The target is a gamma-glutamylcyclotransferase AIG2-like domain-containing protein from Pseudomonadota.

Target sequence: MLYFAYGSNLNHFQMKRRCKDSVFLKKINLTNFKLTFRSKYRAADIEPKKNSIVPGALFEISKSDEKKLDVYEDYPVLYKKYYFTYYGKKVMTYTMTKKTLFAYPTERYLNVVKRGYKDCNLDNRILKKALKA

Starting binder sequence: SPEERYEIILELLELDILDDFDEDDEDDVKLLEIFEEFKRKYKAEDLANYSVREVFEYLQKAAKAGSLEELPQ

Predicted complex (target, then binder):
Amino acid sequence: MLYFAYGSNLNHFQMKRRCKDSVFLKKINLTNFKLTFRSKYRAADIEPKKNSIVPGALFEISKSDEKKLDVYEDYPVLYKKYYFTYYGKKVMTYTMTKKTLFAYPTERYLNVVKRGYKDCNLDNRILKKALKA
Amino acid sequence: SPEERYEIILELLELDILDDFDEDDEDDVKLLEIFEEFKRKYKAEDLANYSVREVFEYLQKAAKAGSLEELPQ
Repeated sequence: MLYFAYGSNLNHFQMKRRCKDSVFLKKINLTNFKLTFRSKYRAADIEPKKNSIVPGALFEISKSDEKKLDVYEDYPVLYKKYYFTYYGKKVMTYTMTKKTLFAYPTERYLNVVKRGYKDCNLDNRILKKALKA
Repeated sequence: SPEERYEIILELLELDILDDFDEDDEDDVKLLEIFEEFKRKYKAEDLANYSVREVFEYLQKAAKAGSLEELPQ
């Protein structure tokens, strides 16, 4: 199945260890969403926002990988699943169930995300904007 | 199942603890020691209401304190 990552799972080392069947396919932008950080865990989330984009990556993942991601994301409590179409294919991503106020990520979490941006060759400009919210 | 969830939690924690692990870093070594003690003390039923993130934060606090503390209930 296709999975869209926009947070810590952009980090290829962590993603491959967390999801051993996973394959990085390509970077993409999710349109009409904005990137933010929230909850008591200060983790990445996305929410609808017209004319905004979220940089991220497409992965191919197995059912076993999805089960591990569900545990990691504390699905369905912290995150729920959102589905969109990319070139006629169904893509799954995680979005937080509660849209709490902005919470600046920890340096440890942010460094994982920044490395993921480098791993996927993503432009940091959207990330920098999300951090100033 | 609770047992399958427990094994996945332990696997995910181990990956986070061993990420960029430096055996010469006392903090890394202590966190790993606390994790090994945690695996002996706590089982699937103990983690039923804890996320991976909550358990990892607990292990980090326990490592800084120098000993394993009780899980908040």

All structures and binding outcomes described here are computed predictions, and none comes from a laboratory experiment.

Problem: The starting binder serves as the template, the best design so far, on which each edit is made. What does E57S, in its third helix, do?

Solution: E57S leaves the modelled interface about the same. The glutamate lies against target Y41, whereas the shorter serine finds no lasting partner. Binder S51 also loses its hydrogen bond to Y41. Neither contact appears to matter much, and the template stays as it is.

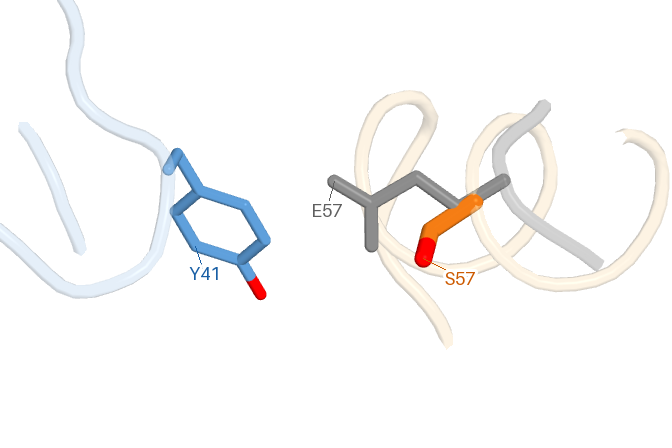
E57S beside target Y41, with the old side chain in gray, the new one in orange and the target in blue. Only one of the repeated predictions is pictured each time, with dashes for its possible hydrogen bonds; the text follows the consensus of the predictions, so the two can differ.

Problem: What happens when E11Y puts an aromatic ring in place of an acid in the binder's first helix?

Solution: With E11Y, the modelled interface holds level. The glutamate forms a salt bridge with target K68. The tyrosine instead leans on that lysine and hydrogen bonds to the backbone of target R17. The new contacts may simply offset the lost charge pair, and the edit is not kept.

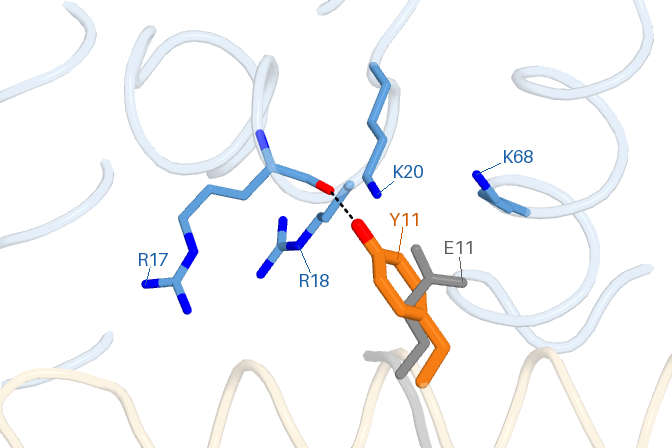
E11Y with target R17, R18, K20 and K68.

Problem: Binder S51 sits in the loop just before the third helix. How does S51K fare?

Solution: The modelled interface deteriorates with S51K. Serine hydrogen bonds to target Y41 and rests against target D74. A lysine might seem a natural partner for that aspartate, but the variant has no reliably predicted bound arrangement, so its contacts cannot explain the result. The template keeps serine.

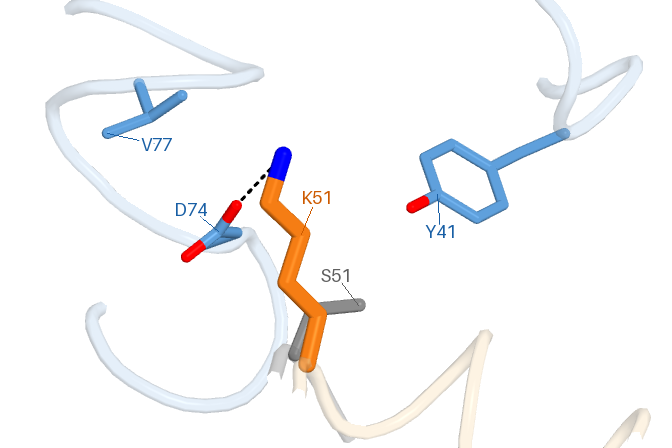
S51K near target Y41, D74 and V77.

Problem: What follows from R53W, which trades one large side chain for another in the third helix?

Solution: R53W makes little difference to the quality of the modelled interface. Arginine lies along target Y41, hydrogen bonds to the backbone of target Y72 and pairs with the charge of target E73. Tryptophan gives up the salt bridge but preserves the other interactions and adds contact with target A43 and L78. The extra nonpolar packing plausibly compensates. Arginine stays.

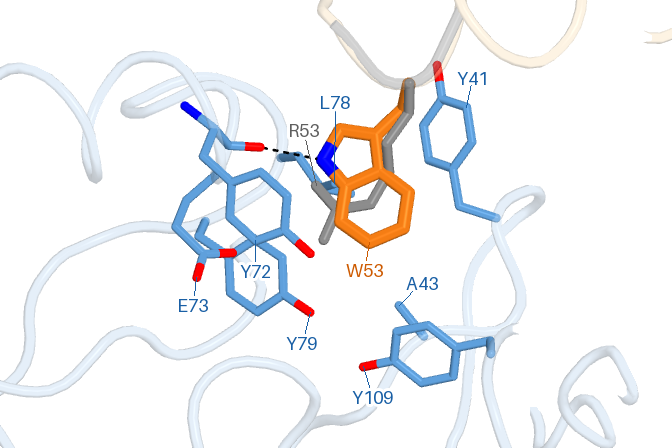
R53W among target Y41, A43, Y72, E73 and L78.

Problem: D19N removes a charge from a binder loop while preserving the side chain's shape. What is the effect?

Solution: The modelled interface is about as good with D19N as without it. Both residues touch target F13, but asparagine lacks the hydrogen bond to target Q14. Elsewhere, binder V52 gains contact with target Y72. The charge seems dispensable in this template, though the edit is not carried forward.

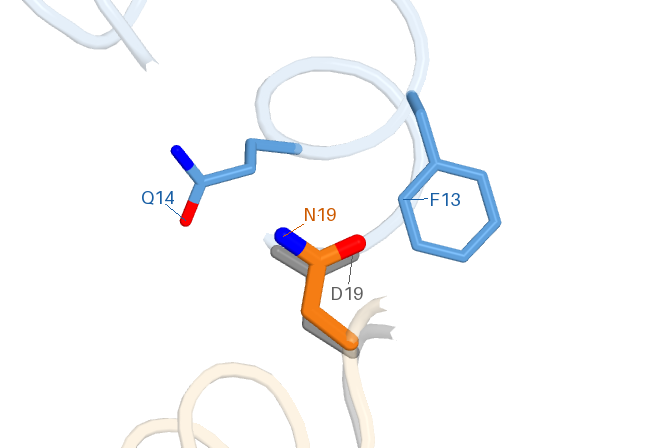
D19N alongside target F13 and Q14.

Problem: Suppose D16A trims an acid in the first helix to a methyl group. How does the design respond?

Solution: Under D16A, the modelled interface deteriorates. The aspartate forms a salt bridge with target R18, which alanine cannot do. Losing a polar partner for that arginine is a possible cause, but the variant's placement on the target is too uncertain to confirm it. D16 is retained.

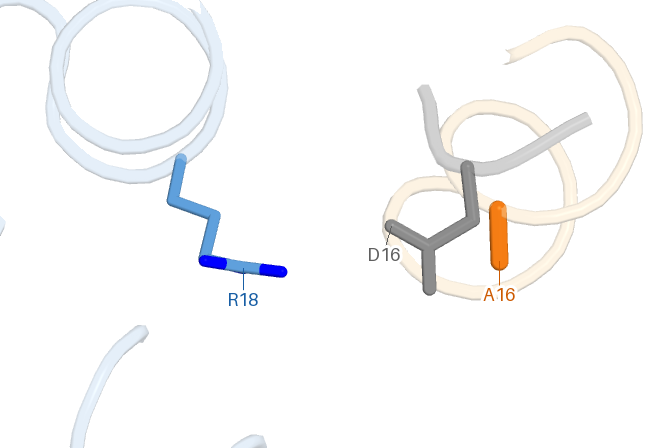
D16A next to target R18.

Problem: What does a hydrophobic side chain do in the loop before the third helix, as in S51L?

Solution: S51L causes the modelled interface to deteriorate. Leucine has no hydroxyl to reproduce serine's hydrogen bond to target Y41, and no dependable picture of its own contacts emerges. Since lysine and leucine both do worse despite their different chemistry, bulk near target D74 may be the shared difficulty. The edit is dropped.

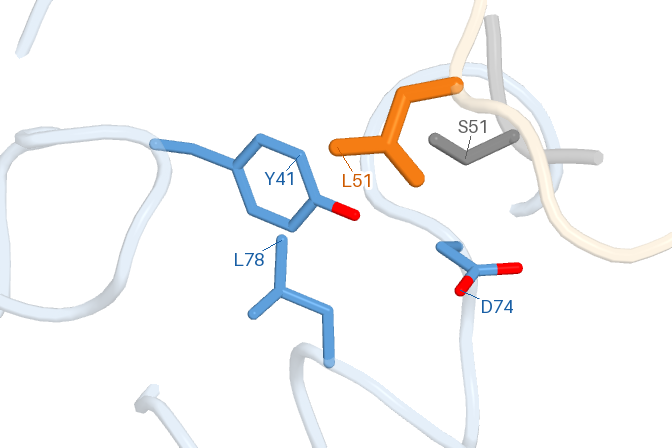
S51L with target Y41, D74 and L78.

Problem: How does L15F, a larger hydrophobic residue in the first helix, compare with the template?

Solution: L15F leaves the modelled interface on a par with the template's. Leucine touches target R17. Phenylalanine does too, and its backbone adds a hydrogen bond to the same arginine. The ring reaches no new target residue, which may be why it brings no clear benefit. It is not adopted.

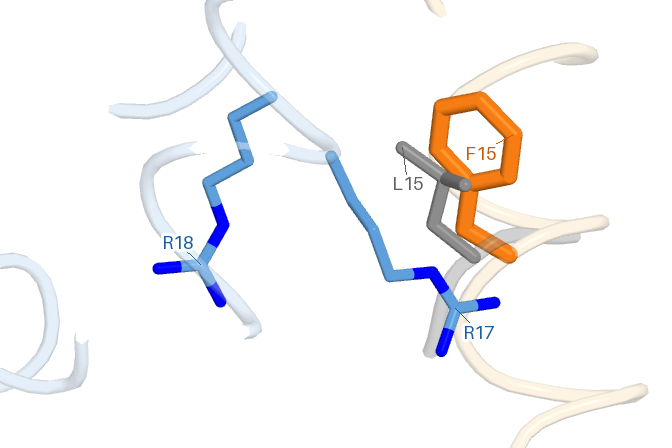
L15F beside target R17 and R18.

Problem: L15I keeps the same atoms and moves the side chain's branch closer to the backbone. What comes of that?

Solution: The modelled interface improves greatly with L15I. Where leucine meets only target R17, isoleucine nestles against target Q14, R17 and R18. Binder D19 also settles against Q14, while binder S51 loses its hydrogen bond to target Y41.

Glutamine and arginine have polar tips, but their carbon stems offer a surface for hydrophobic packing. Isoleucine probably fits this surface better than either leucine or phenylalanine, which points to shape more than size. This variant becomes the template.

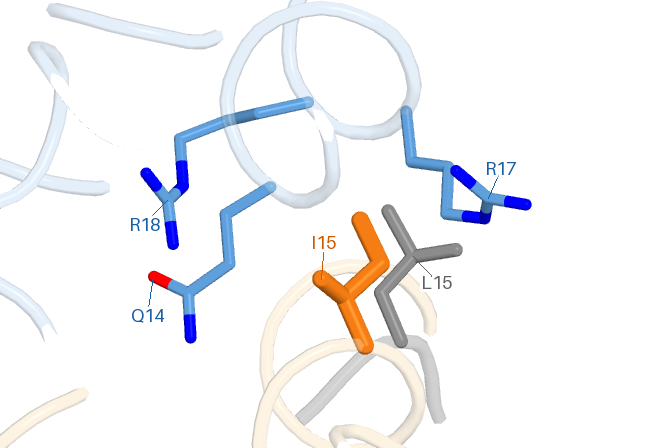
L15I with target Q14, R17 and R18.

Problem: With I15 in the binder, what is the result of shortening an acid in the third helix through E57D?

Solution: E57D brings no appreciable change in the standing of the modelled interface. Aspartate does not maintain glutamate's contact with target Y41, and binder I8 loses touch with target K67. As with serine earlier, the result suggests that position 57 contributes little. The template keeps glutamate.

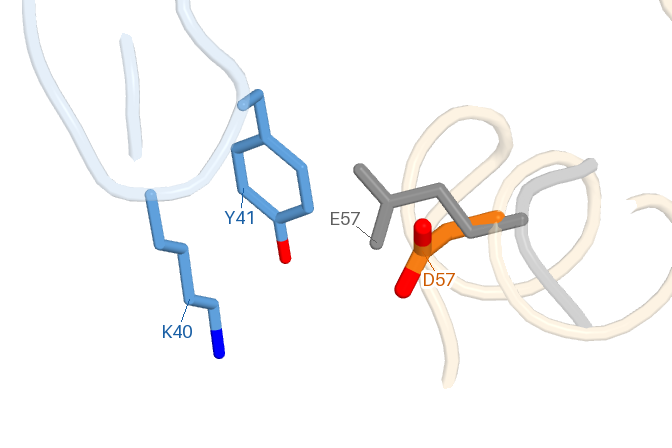
E57D near target K40 and Y41.

Problem: How does the first helix take to another aromatic residue, introduced by E11W?

Solution: With E11W, the modelled interface deteriorates sharply. The glutamate that pairs with target K68 is gone, and the prediction settles on no trustworthy binding geometry. Charge loss alone is an unlikely explanation, because tyrosine is tolerated here. The larger indole may be hard to accommodate, although the two aromatic edits are made on different templates. E11 remains.

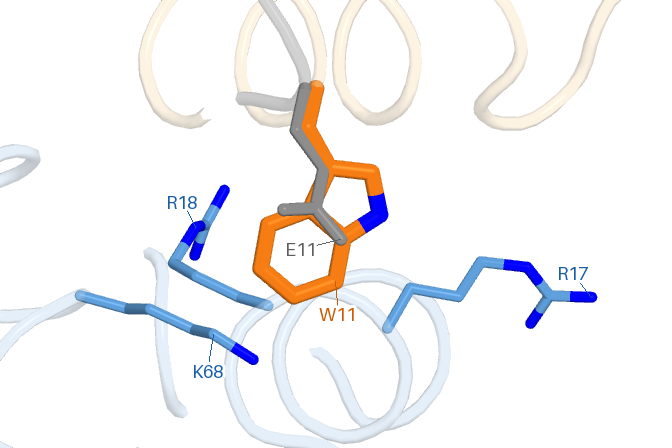
E11W among target R17, R18 and K68.

Problem: What if S51G removes the loop residue's side chain altogether?

Solution: S51G improves the modelled interface. In this template serine rests against target D74, which glycine only grazes. Meanwhile, binder V52 and R53 both gain packing against target Y72. There are losses too: R53 leaves target L78, and binder E54 gives up its salt bridge to target K40 and its hydrogen bond to target Y41.

A small, flexible residue may let the start of the third helix sit more snugly against Y72, a reading consistent with the poorer results for lysine and leucine. The template now carries L15I+S51G.

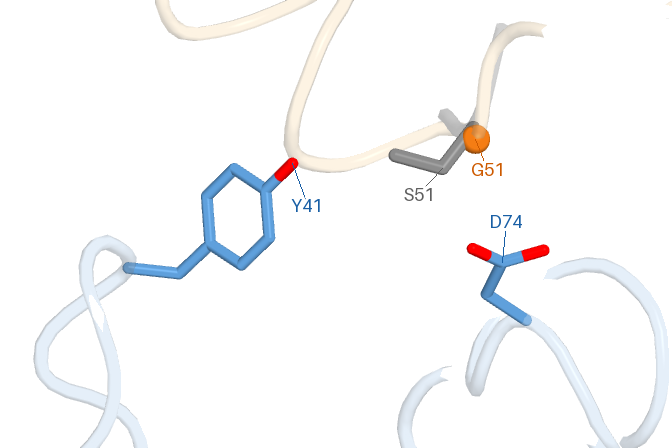
S51G alongside target Y41 and D74.

Problem: D16Q replaces an acid in the first helix with a longer, neutral amide. Where does that leave the design?

Solution: After D16Q, the modelled interface is roughly as good as before. The salt bridge to target R18 disappears, while the residue's backbone hydrogen bond to target R108 persists. Binder E57 gains contact with target Y41, and binder V52 loses contact with target Y72. The charge thus seems unnecessary here. Given the alanine result on an earlier template, a polar side chain of some size may be what counts. Aspartate stays.

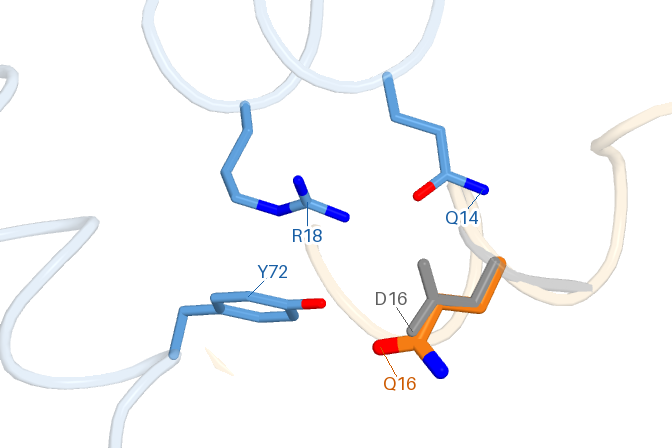
D16Q with target Q14, R18 and Y72.

Problem: What does L12V, a smaller branched hydrophobic residue in the first helix, bring?

Solution: The modelled interface deteriorates under L12V. Leucine spans target R18, V71 and Y72, but valine reaches only Y72. New contacts from binder R5 to target V71 and from binder E57 to target Y41 apparently do not make up for the shorter reach. The variant is set aside.

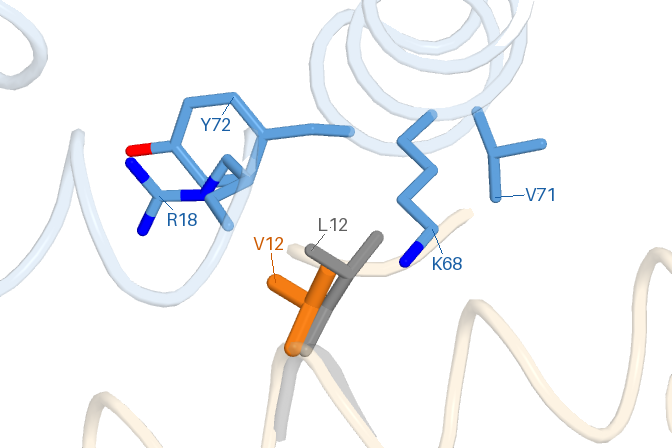
L12V among target R18, K68, V71 and Y72.

Problem: Farther along the third helix, Q60D introduces a negative charge. What does it change?

Solution: Q60D neither improves nor weakens the modelled interface noticeably. Glutamine just brushes target R108. Aspartate could in principle pair with an arginine, but here it makes no persistent contact with the target, perhaps because it is too short. The template is unchanged.

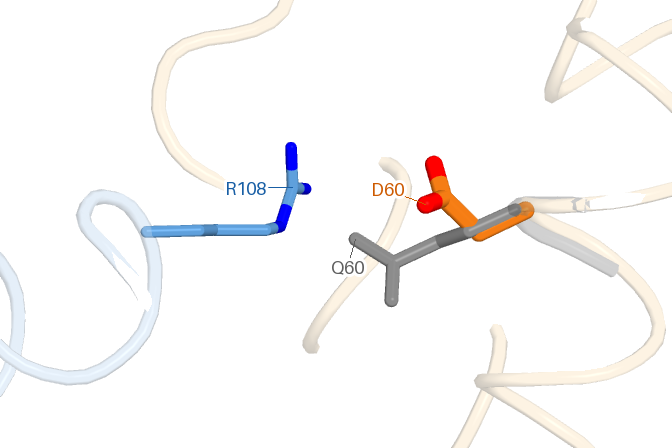
Q60D near target R108.

Problem: How does a small polar residue serve in place of leucine, as in L12N?

Solution: L12N improves the modelled interface by a wide margin. Asparagine gives up leucine's contact with target V71, stays against target R18 and Y72, and adds a hydrogen bond to R18. Elsewhere, binder R5 meets target V71, binder D19 hydrogen bonds to target N11, and binder R53 reaches target A43.

The valine variant also gains the R5 contact, so that alone is unlikely to explain the benefit. A likelier distinction is the target's R18: valine loses it, leucine touches it, and asparagine both touches it and offers it a polar partner. The template becomes L12N+L15I+S51G.

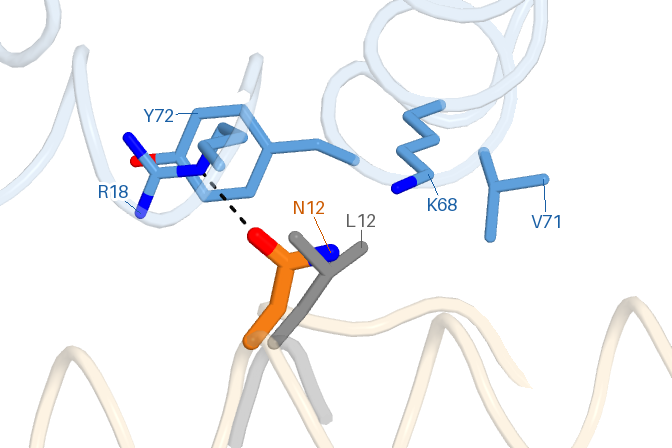
L12N among target R18, K68, V71 and Y72.

Problem: What happens when E54A cuts back a glutamate in the third helix?

Solution: The modelled interface holds steady with E54A. The glutamate's polar bonds to target K40 and Y41 are already absent from this template, leaving only packing against Y41. Alanine supplies that as well, which probably explains the tie. The edit is not taken up.

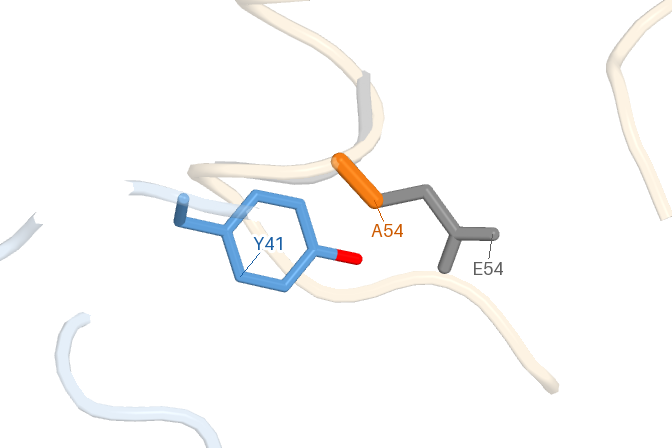
E54A beside target Y41.

Problem: How does asparagine do in the third helix, through R53N?

Solution: R53N makes the modelled interface deteriorate. Arginine lies against target Y41, A43 and Y72, hydrogen bonds to the Y72 backbone and forms a salt bridge with target E73. Asparagine retains only the Y41 contact. Because uncharged tryptophan is tolerated on an earlier template, the loss of reach probably matters more than the loss of charge. The template keeps R53.

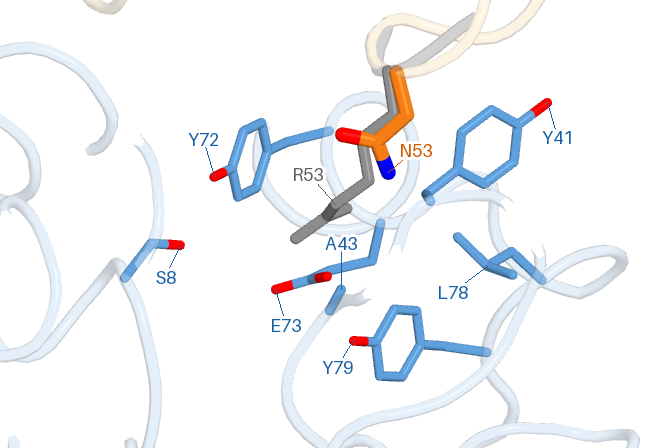
R53N with target residues including Y41, A43, Y72 and E73.

The best design overall is L12N+L15I+S51G, whose modelled interface is confidently predicted and greatly improved over that of the starting binder.

Final binder sequence: SPEERYEIILENLEIDILDDFDEDDEDDVKLLEIFEEFKRKYKAEDLANYGVREVFEYLQKAAKAGSLEELPQ

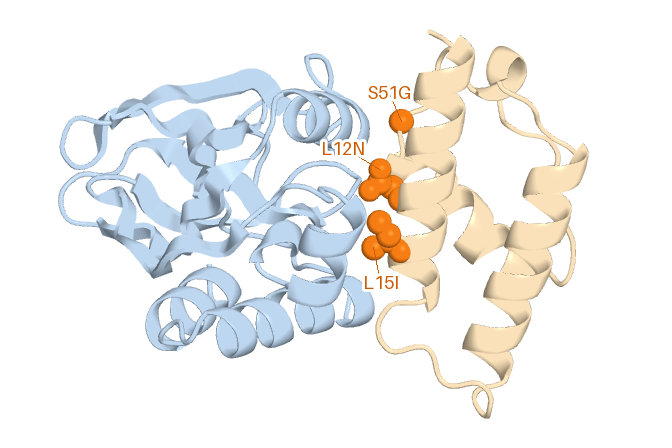
The whole final complex, with the target in pale blue, the binder in pale orange and the side chains that differ from the start as orange spheres.

The predictions favor a binder whose first helix fits closely around target R18. That calls for asparagine at position 12 to hydrogen bond to it, isoleucine at 15 to lie against target Q14, R17 and R18, and a polar residue at 16, either aspartate or glutamine. On one side of this cluster, binder R5 and I8 cover target V71. On the other, binder D19 hydrogen bonds to target N11 and Q14 and joins binder D20 in pairing with target R115. Of these flanking positions only 19 is varied, and it accepts asparagine on the starting template.

At the third helix, the predictions favor glycine at the preceding position 51 and a large residue at 53, arginine or possibly tryptophan, that can lie along target Y41 and reach the backbone of target Y72. Binder V52 meets target V71 and Y72, and binder F56 meets target R108, though no edit tests either. Positions 54, 57 and 60 are indifferent to the substitutions tried.

For predicted binding, the choices to avoid in the binder are bulky side chains at 51, tryptophan at 11, and the shortening that comes with valine at 12, alanine at 16 or asparagine at 53.